# Fitting a minibinder to the molybdopterin synthase sulfur carrier subunit

A protein surface that mixes exposed hydrophobic side chains with polar loops poses an awkward chemical problem. A binder gains by covering the oily parts, but any charge or backbone amide it buries along the way loses its water and needs a new partner. The site considered here, on the molybdopterin synthase sulfur carrier subunit from Pseudomonadota, is such a surface.

The target sequence is: MNIDVRLNLLGVLGIKQSELAIDTPANATVATLISLIDQHNPGFAAALTNDSGGISPQFVFFINGRNAVHLDGMNTRLDAGDVVNVIPAIAGG

The starting design, a 79-residue minibinder, is: MSKSKSKAKGEPNFILSKKQNKVIELVVKAYAASGGDVDILLITAAKEAKKLKLSKKEEEELRDFIEDYRESLLEKRAQ

Co-folded model of the target and the binder:
Amino acid sequence: MNIDVRLNLLGVLGIKQSELAIDTPANATVATLISLIDQHNPGFAAALTNDSGGISPQFVFFINGRNAVHLDGMNTRLDAGDVVNVIPAIAGG
Amino acid sequence: MSKSKSKAKGEPNFILSKKQNKVIELVVKAYAASGGDVDILLITAAKEAKKLKLSKKEEEELRDFIEDYRESLLEKRAQ
């Protein structure tokens, strides 16, 4: 059974919508969500992940307002109605 | 009355509203424009929250979010 998860991109990834509602599989993770979007937006996953499959250091992910580093990163499980915010982690200098 | 999400009493996270997400977008843009000035995060959030007429609850949730974001940025600099 599929669940609805919302992804907010905040315009930083060049996608016109500021918010996407994604129908994801049950037991999906953040990585699952990104893979689904990448299927229709080539380069999306590469922009958000490092070479090891983890979160790119250029971004911070929040799941329902919680930073993914306090959860399971890309492996963080998603529930129906969850909101994922992808926000730049701009390194000063 | 409590909403269904508040059944998890003491849980700081809440699903952010469209207004809260808009304020976050403006805060991120201001941070980038400042060249990474973390002090502007809360100042901008308070200013934009008033312009968009966020409720007191929405402002409290937004502050928690912005502080967590600020800590992430500072941890990155400290390495």

All structures and outcomes here are computed rather than measured, so real binding may differ.

At the start, the binder's third helix lies across target strand residues V60, F62 and I87, using F65, D68, Y69 and S72. From the first helix, V28 meets target I87 and P88, while binder loop residues E11 and N13 rest against target R66. A script chooses the substitutions, and each variant is built on and compared with the best design so far, called the reference.

## F14S and F65M

Binder F14, in the loop, only grazes target N64, whereas F65 in the third helix sits against target F62, G65 and I87. Replacing them with serine and methionine is disfavored by the calculation, and the starting design stays the reference. The variant has no reliable placement on the target. Losing an aromatic ring over the hydrophobic strands is a plausible cause, but either substitution could be responsible.

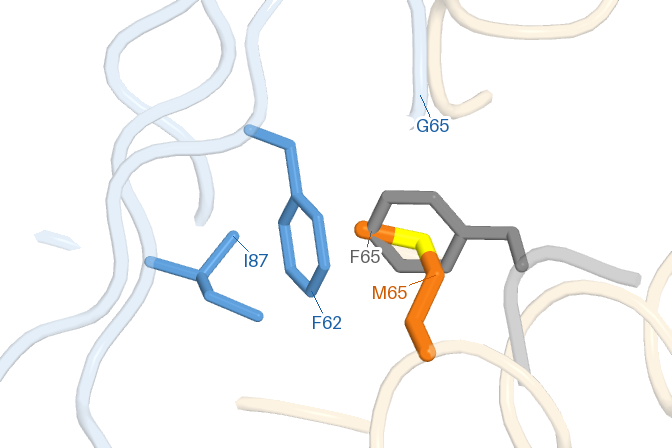
F65M beside target F62, G65 and I87, with the old side chain in gray, the new one in orange and target residues in blue. Only one of the repeated predictions is pictured each time, with dashes for its possible hydrogen bonds; the text goes by what most predictions agree on, which may be fewer bonds.

## I24R and A32G

In the binder's first helix, I24 lightly brushes target L10 and I87, and A32 has no consistent partner. With arginine and glycine in their places, predicted affinity is lower, and neither is kept. No dependable pose emerges. Arginine may bring charge too near a nonpolar surface, and glycine may loosen the helix.

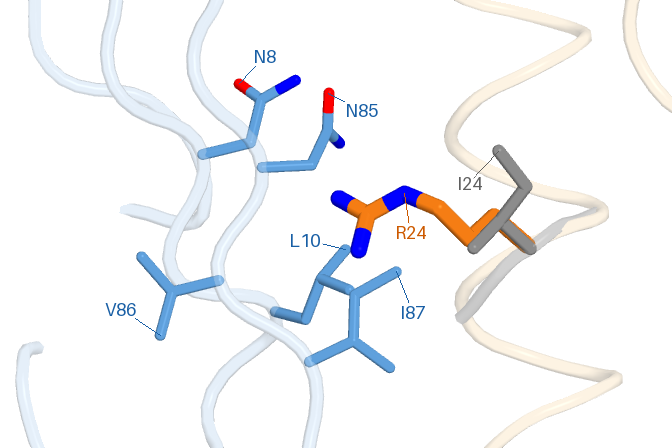
I24R, overlaid on the reference pose, near target N8, L10, N85, V86 and I87.

## N13K and D68L

Lysine replaces the binder's loop residue N13, which leans on target R66, and leucine replaces third-helix D68, which lies against target F62. This variant is far superior by the score and becomes the reference.

The binder shifts, with K13 contacting target N64 and forming a salt bridge to D82, and L68 covering target G65. Binder E75 gains a hydrogen bond to target H70, while binder N21 loses its bond to target N8. Both the new charge pair and the removal of a carboxylate from beside an aromatic ring probably help, though this variant cannot divide the credit.

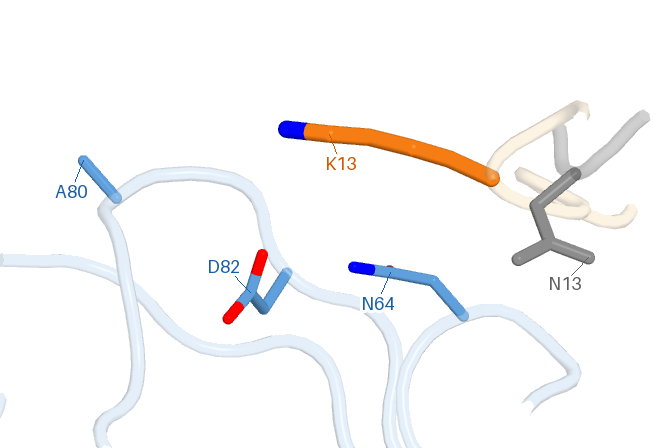
N13K with target N64, A80 and D82, the earlier binder superimposed on the variant's pose.

## E11W

Binder E11, now only skimming target R66 from the loop, becomes tryptophan. Predicted affinity is essentially unchanged, so the reference stands. The indole does lie against R66, a common pairing of ring and cation, but the contact may be too exposed to add much.

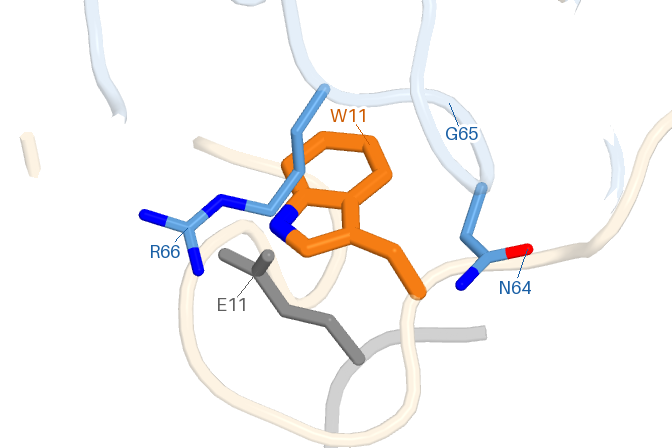
E11W next to target N64, G65 and R66.

## Y31F and E75Q

These substitutions take the hydroxyl from first-helix Y31, which contacts target A91, and the charge from third-helix E75, which hydrogen-bonds to target H70. The result is a poorer predicted binder and is set aside. Both contacts survive in a shifted pose, and binder K13 even adds a hydrogen bond to the backbone of target G81, so the contacts do not explain the decline.

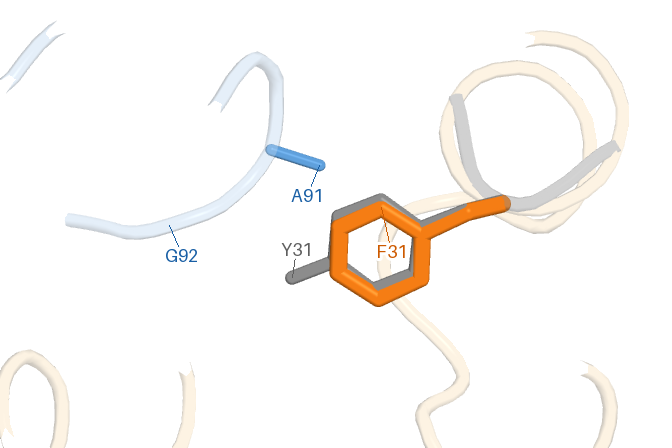
Y31F with target A91 and G92, the earlier binder superimposed on the variant's pose.

## V28D and F65Y

Binder V28 nestles among target L10, I87 and P88, and binder F65 meets target F62, G65, N85 and I87. The calculation strongly disfavors changing them to aspartate and tyrosine, and the reference holds. The binder can no longer be placed with confidence. Each substitution brings polar oxygen toward the hydrophobic patch around target I87, where shedding water is likely to be costly.

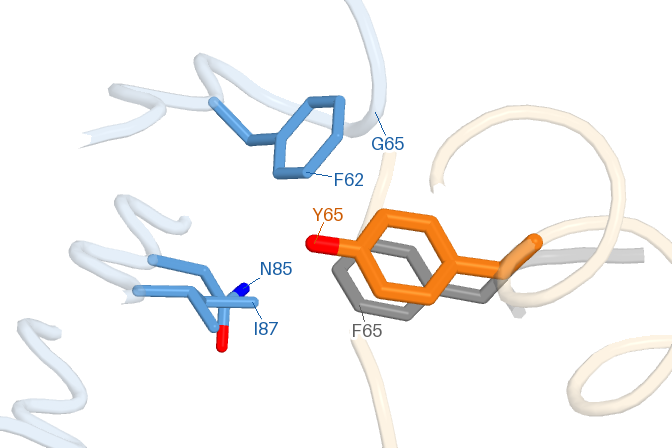
F65Y, overlaid on the reference pose, among target F62, G65, N85 and I87.

## K13S and A32N

Serine replaces binder K13, the partner of target N64 and D82, while asparagine replaces A32, which in this reference touches target L10. The pair is inferior by the score and is dropped. S13 makes no lasting contact, whereas N32 keeps L10 and hydrogen-bonds to the backbone of target G92. The lost salt bridge may outweigh that new bond, although asparagine could carry its own cost in a helix.

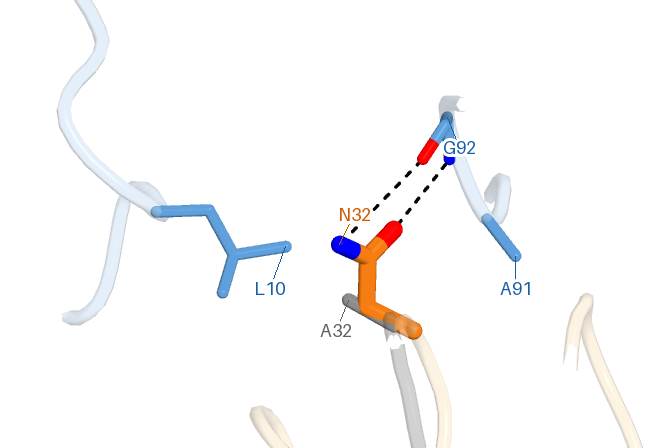
A32N near target L10, A91 and G92.

## I24W and E25F

Two first-helix neighbors become aromatic. Both have only glancing contact with target N8, and I24 also with target I87. Predicted affinity is much lower, so both original residues stay. In an altered pose, W24 presses on target N8 and I87 and F25 reaches target Q17, but binder V28 loses target P88. The added bulk may lever the helix out of its seat.

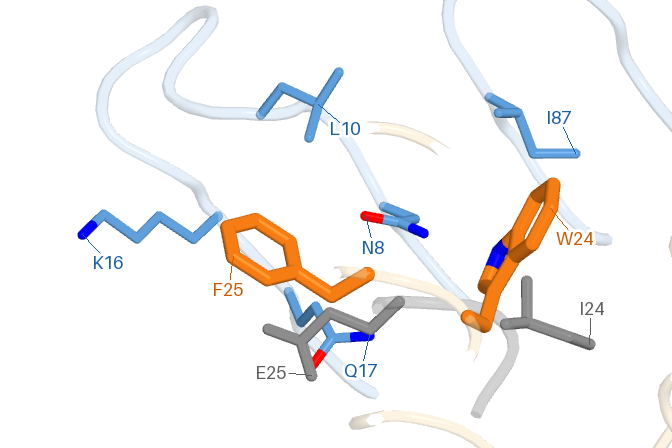
I24W and E25F with target N8, L10, K16, Q17 and I87.

## L16H

The binder's loop residue L16, whose backbone hydrogen-bonds to target R6, becomes histidine. The calculation rates the two about equally, and leucine remains. H16 makes only faint contact with target R6 and N85, while a shift brings binder K13 against target V83 and into a hydrogen bond with the G81 backbone. These gains and losses may cancel.

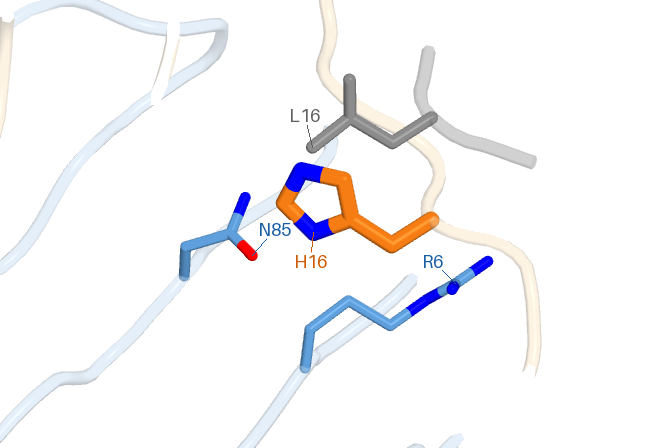
L16H beside target R6 and N85.

## K18Y and E75Q

First-helix K18, just within reach of target E19, becomes tyrosine, and E75, the partner of target H70, again becomes glutamine. The variant is level with the reference by the score and is not adopted.

Y18 grazes target S18, and Q75 keeps the bond to H70, which suggests that this bond needs no negative charge. The pose also moves, setting binder K13 against target V83 and binder N21 and I24 against target L10, with no net predicted benefit.

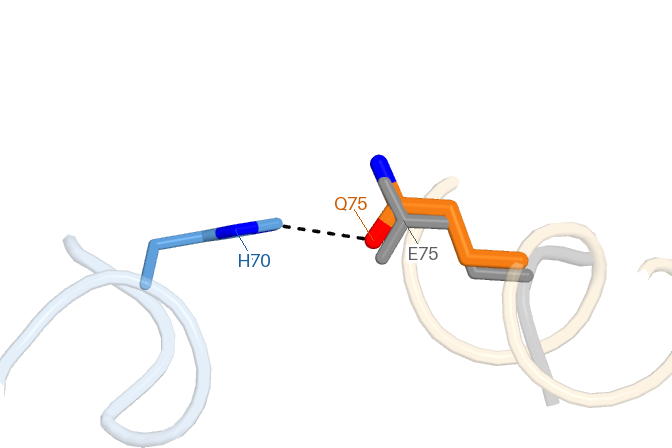
E75Q opposite target H70.

## E11K and A32M

Lysine reverses the charge of binder E11, at the fringe of target R66, and methionine lengthens A32, next to target L10. This combination is disfavored, leaving the reference as it is. K11 finds no stable partner, and M32 trades L10 for marginal contacts with target V12, P88, I90 and A91. Repulsion from the arginine or a poor fit for methionine could account for it.

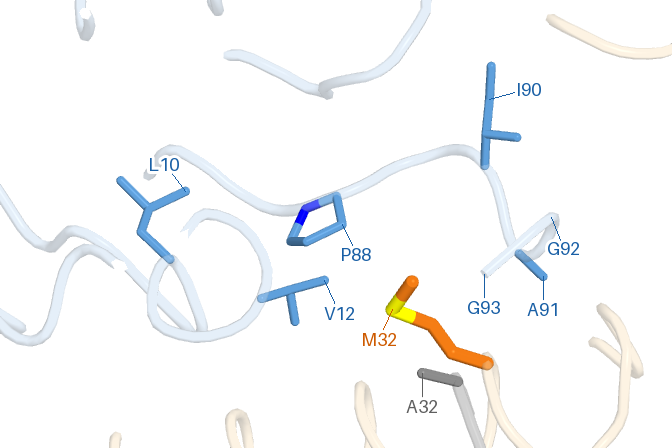
A32M amid target L10, V12, P88 and I90 through G93.

## L73F and E75V

In the third helix, L73 rests on target A89 and E75 bonds to target H70. Substituting phenylalanine and valine gives a far poorer predicted binder, which is discarded. There is no trustworthy pose to inspect. Valine's side chain cannot hydrogen-bond and suits helices less well, and the rigid ring may crowd the target loop at A89.

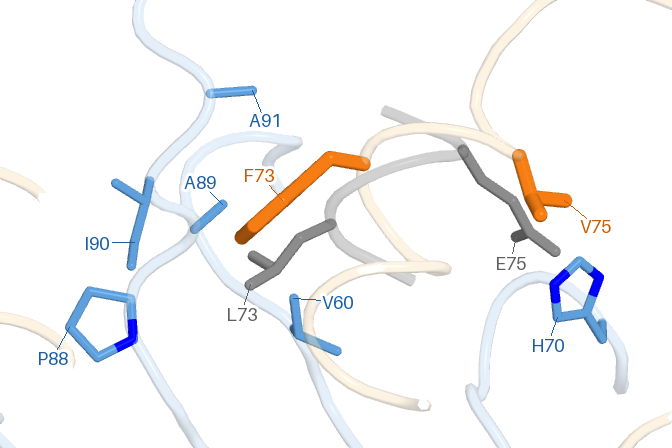
L73F and E75V with target V60, H70 and P88 through A91.

## L68S

Binder L68, which covers target G65, changes to serine on its own. Predicted affinity falls, so leucine is retained. S68 scarcely reaches target F62 and G65. Glycine leaves the target backbone exposed, and a sizeable nonpolar side chain probably fills the space above it better than a short polar one.

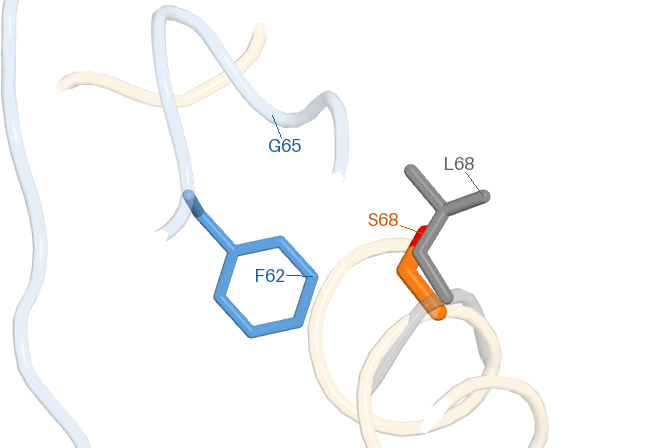
L68S facing target F62 and G65.

## P12V and I15V

Valine replaces both P12, in slight contact with target N64, and I15, which lies on target V83. The calculation favors this pair of loop substitutions, and the variant becomes the reference.

As the pose adjusts, V12 hydrogen-bonds backbone to backbone with target N64 and G65, and V15 contacts target R6 as well as V83. Binder E11 settles against target N64, and K13 engages target V83 and the G81 backbone. Proline has no amide hydrogen to donate, so replacing it plausibly lets the main chains pair, though I15V may contribute too.

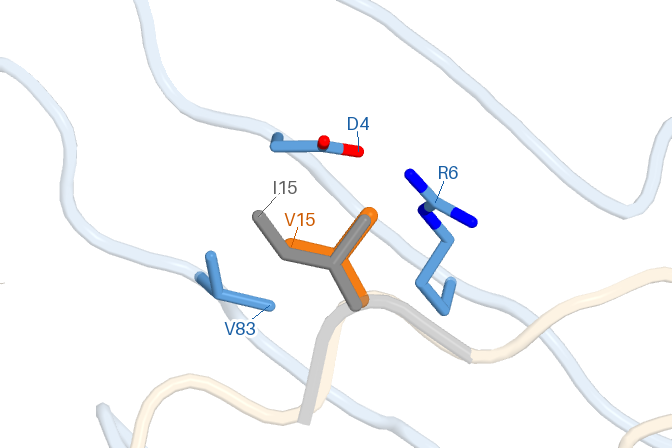
I15V with target D4, R6 and V83, the earlier binder superimposed on the variant's pose.

## L16F

In the current pose, binder L16 only brushes target E19 and N85. Phenylalanine here is superior by the score and is carried into the reference. F16 lies against target L10, binder V28 picks up target G11, and binder F65 lets go of target N85. The ring seems to extend the hydrophobic interface. The smaller, more polar histidine brings no such gain, although it is tested with the earlier loop sequence.

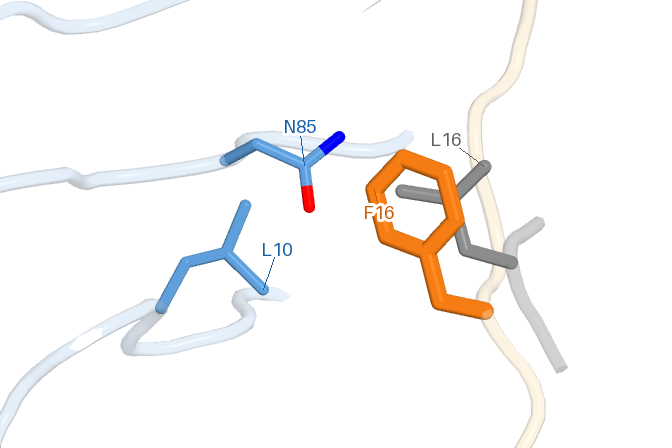
L16F near target L10 and N85.

## V12I

Binder V12, paired through its backbone with target N64 and G65, grows to isoleucine. Predicted affinity hardly moves, and valine stays. I12 makes the same hydrogen bonds, as expected if the main chain does the work at this position.

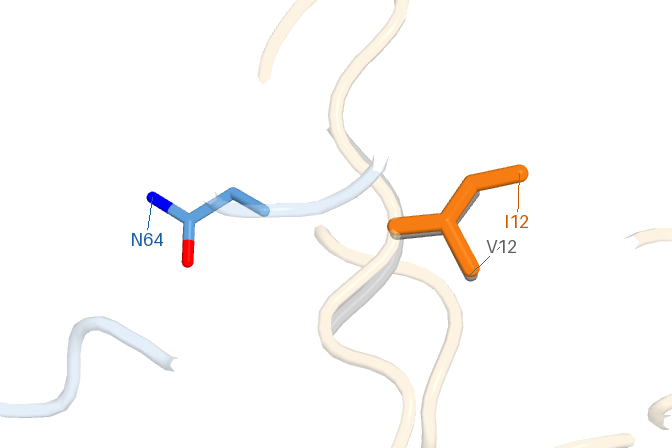
V12I alongside target N64.

## A32M

First-helix A32, which has no persistent target contact in this reference, becomes methionine with no accompanying substitution. The variant is inferior by the score and is not kept. M32 skims target I90, A91 and G92. Binder F16 and I24 both lose target L10, and V28 loses target G11, while I24 gains target N8 and F65 regains target N85. The longer side chain appears to disturb packing around L10 for little return.

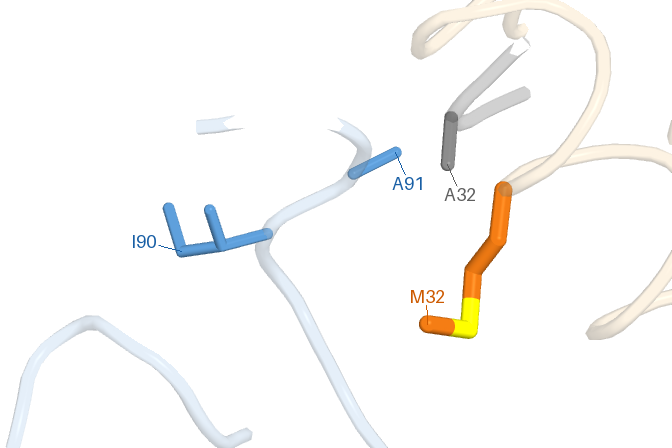
A32M beside target I90 and A91.

## The resulting design

The best design overall carries P12V, N13K, I15V, L16F and D68L. Its predicted affinity is far higher than that of the starting design, and its interface is modelled with confidence.

Its sequence is: MSKSKSKAKGEVKFVFSKKQNKVIELVVKAYAASGGDVDILLITAAKEAKKLKLSKKEEEELRDFIELYRESLLEKRAQ

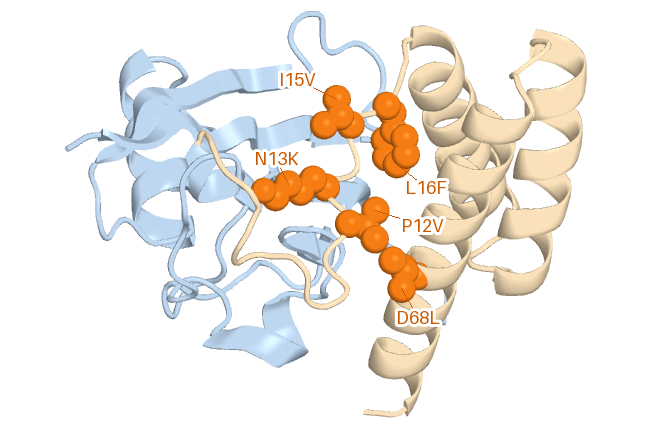
The whole final complex, with the target in pale blue, the binder in pale orange and side chains that differ from the start as orange spheres.

## What this target wants from a binder

The predictions favor a nonpolar cover over target L10, F62, I87 and P88, supplied by binder F16, I24, V28, F65, L68 and Y69. Single substitutions give the clearest evidence: phenylalanine is preferred to leucine at binder position 16, and leucine to serine at 68.

Beside that patch, they favor a binder loop that pairs with the target backbone at N64 and G65. Valine and isoleucine serve equally at binder position 12, and both offer the amide hydrogen that proline lacks. Lysine at 13 and valine at 15 belong to favored pairs but are never tested alone, and K13 ends up against target N64, G81 and V83 without its earlier salt bridge. Along the third helix, binder L73 covers target A89, E75 hydrogen-bonds to target H70, and Y69 and K76 bond to the backbone at target P88 and P57, respectively.

The calculation disfavors variants that bring charge or polarity to binder positions 24, 28 and 65, or large rings to 24, 25 and 73, though all of that evidence comes from paired substitutions. Position 32 is best left as alanine among the residues tried, with methionine disfavored even on its own. Added bulk is worth avoiding wherever it displaces the existing hydrophobic contacts.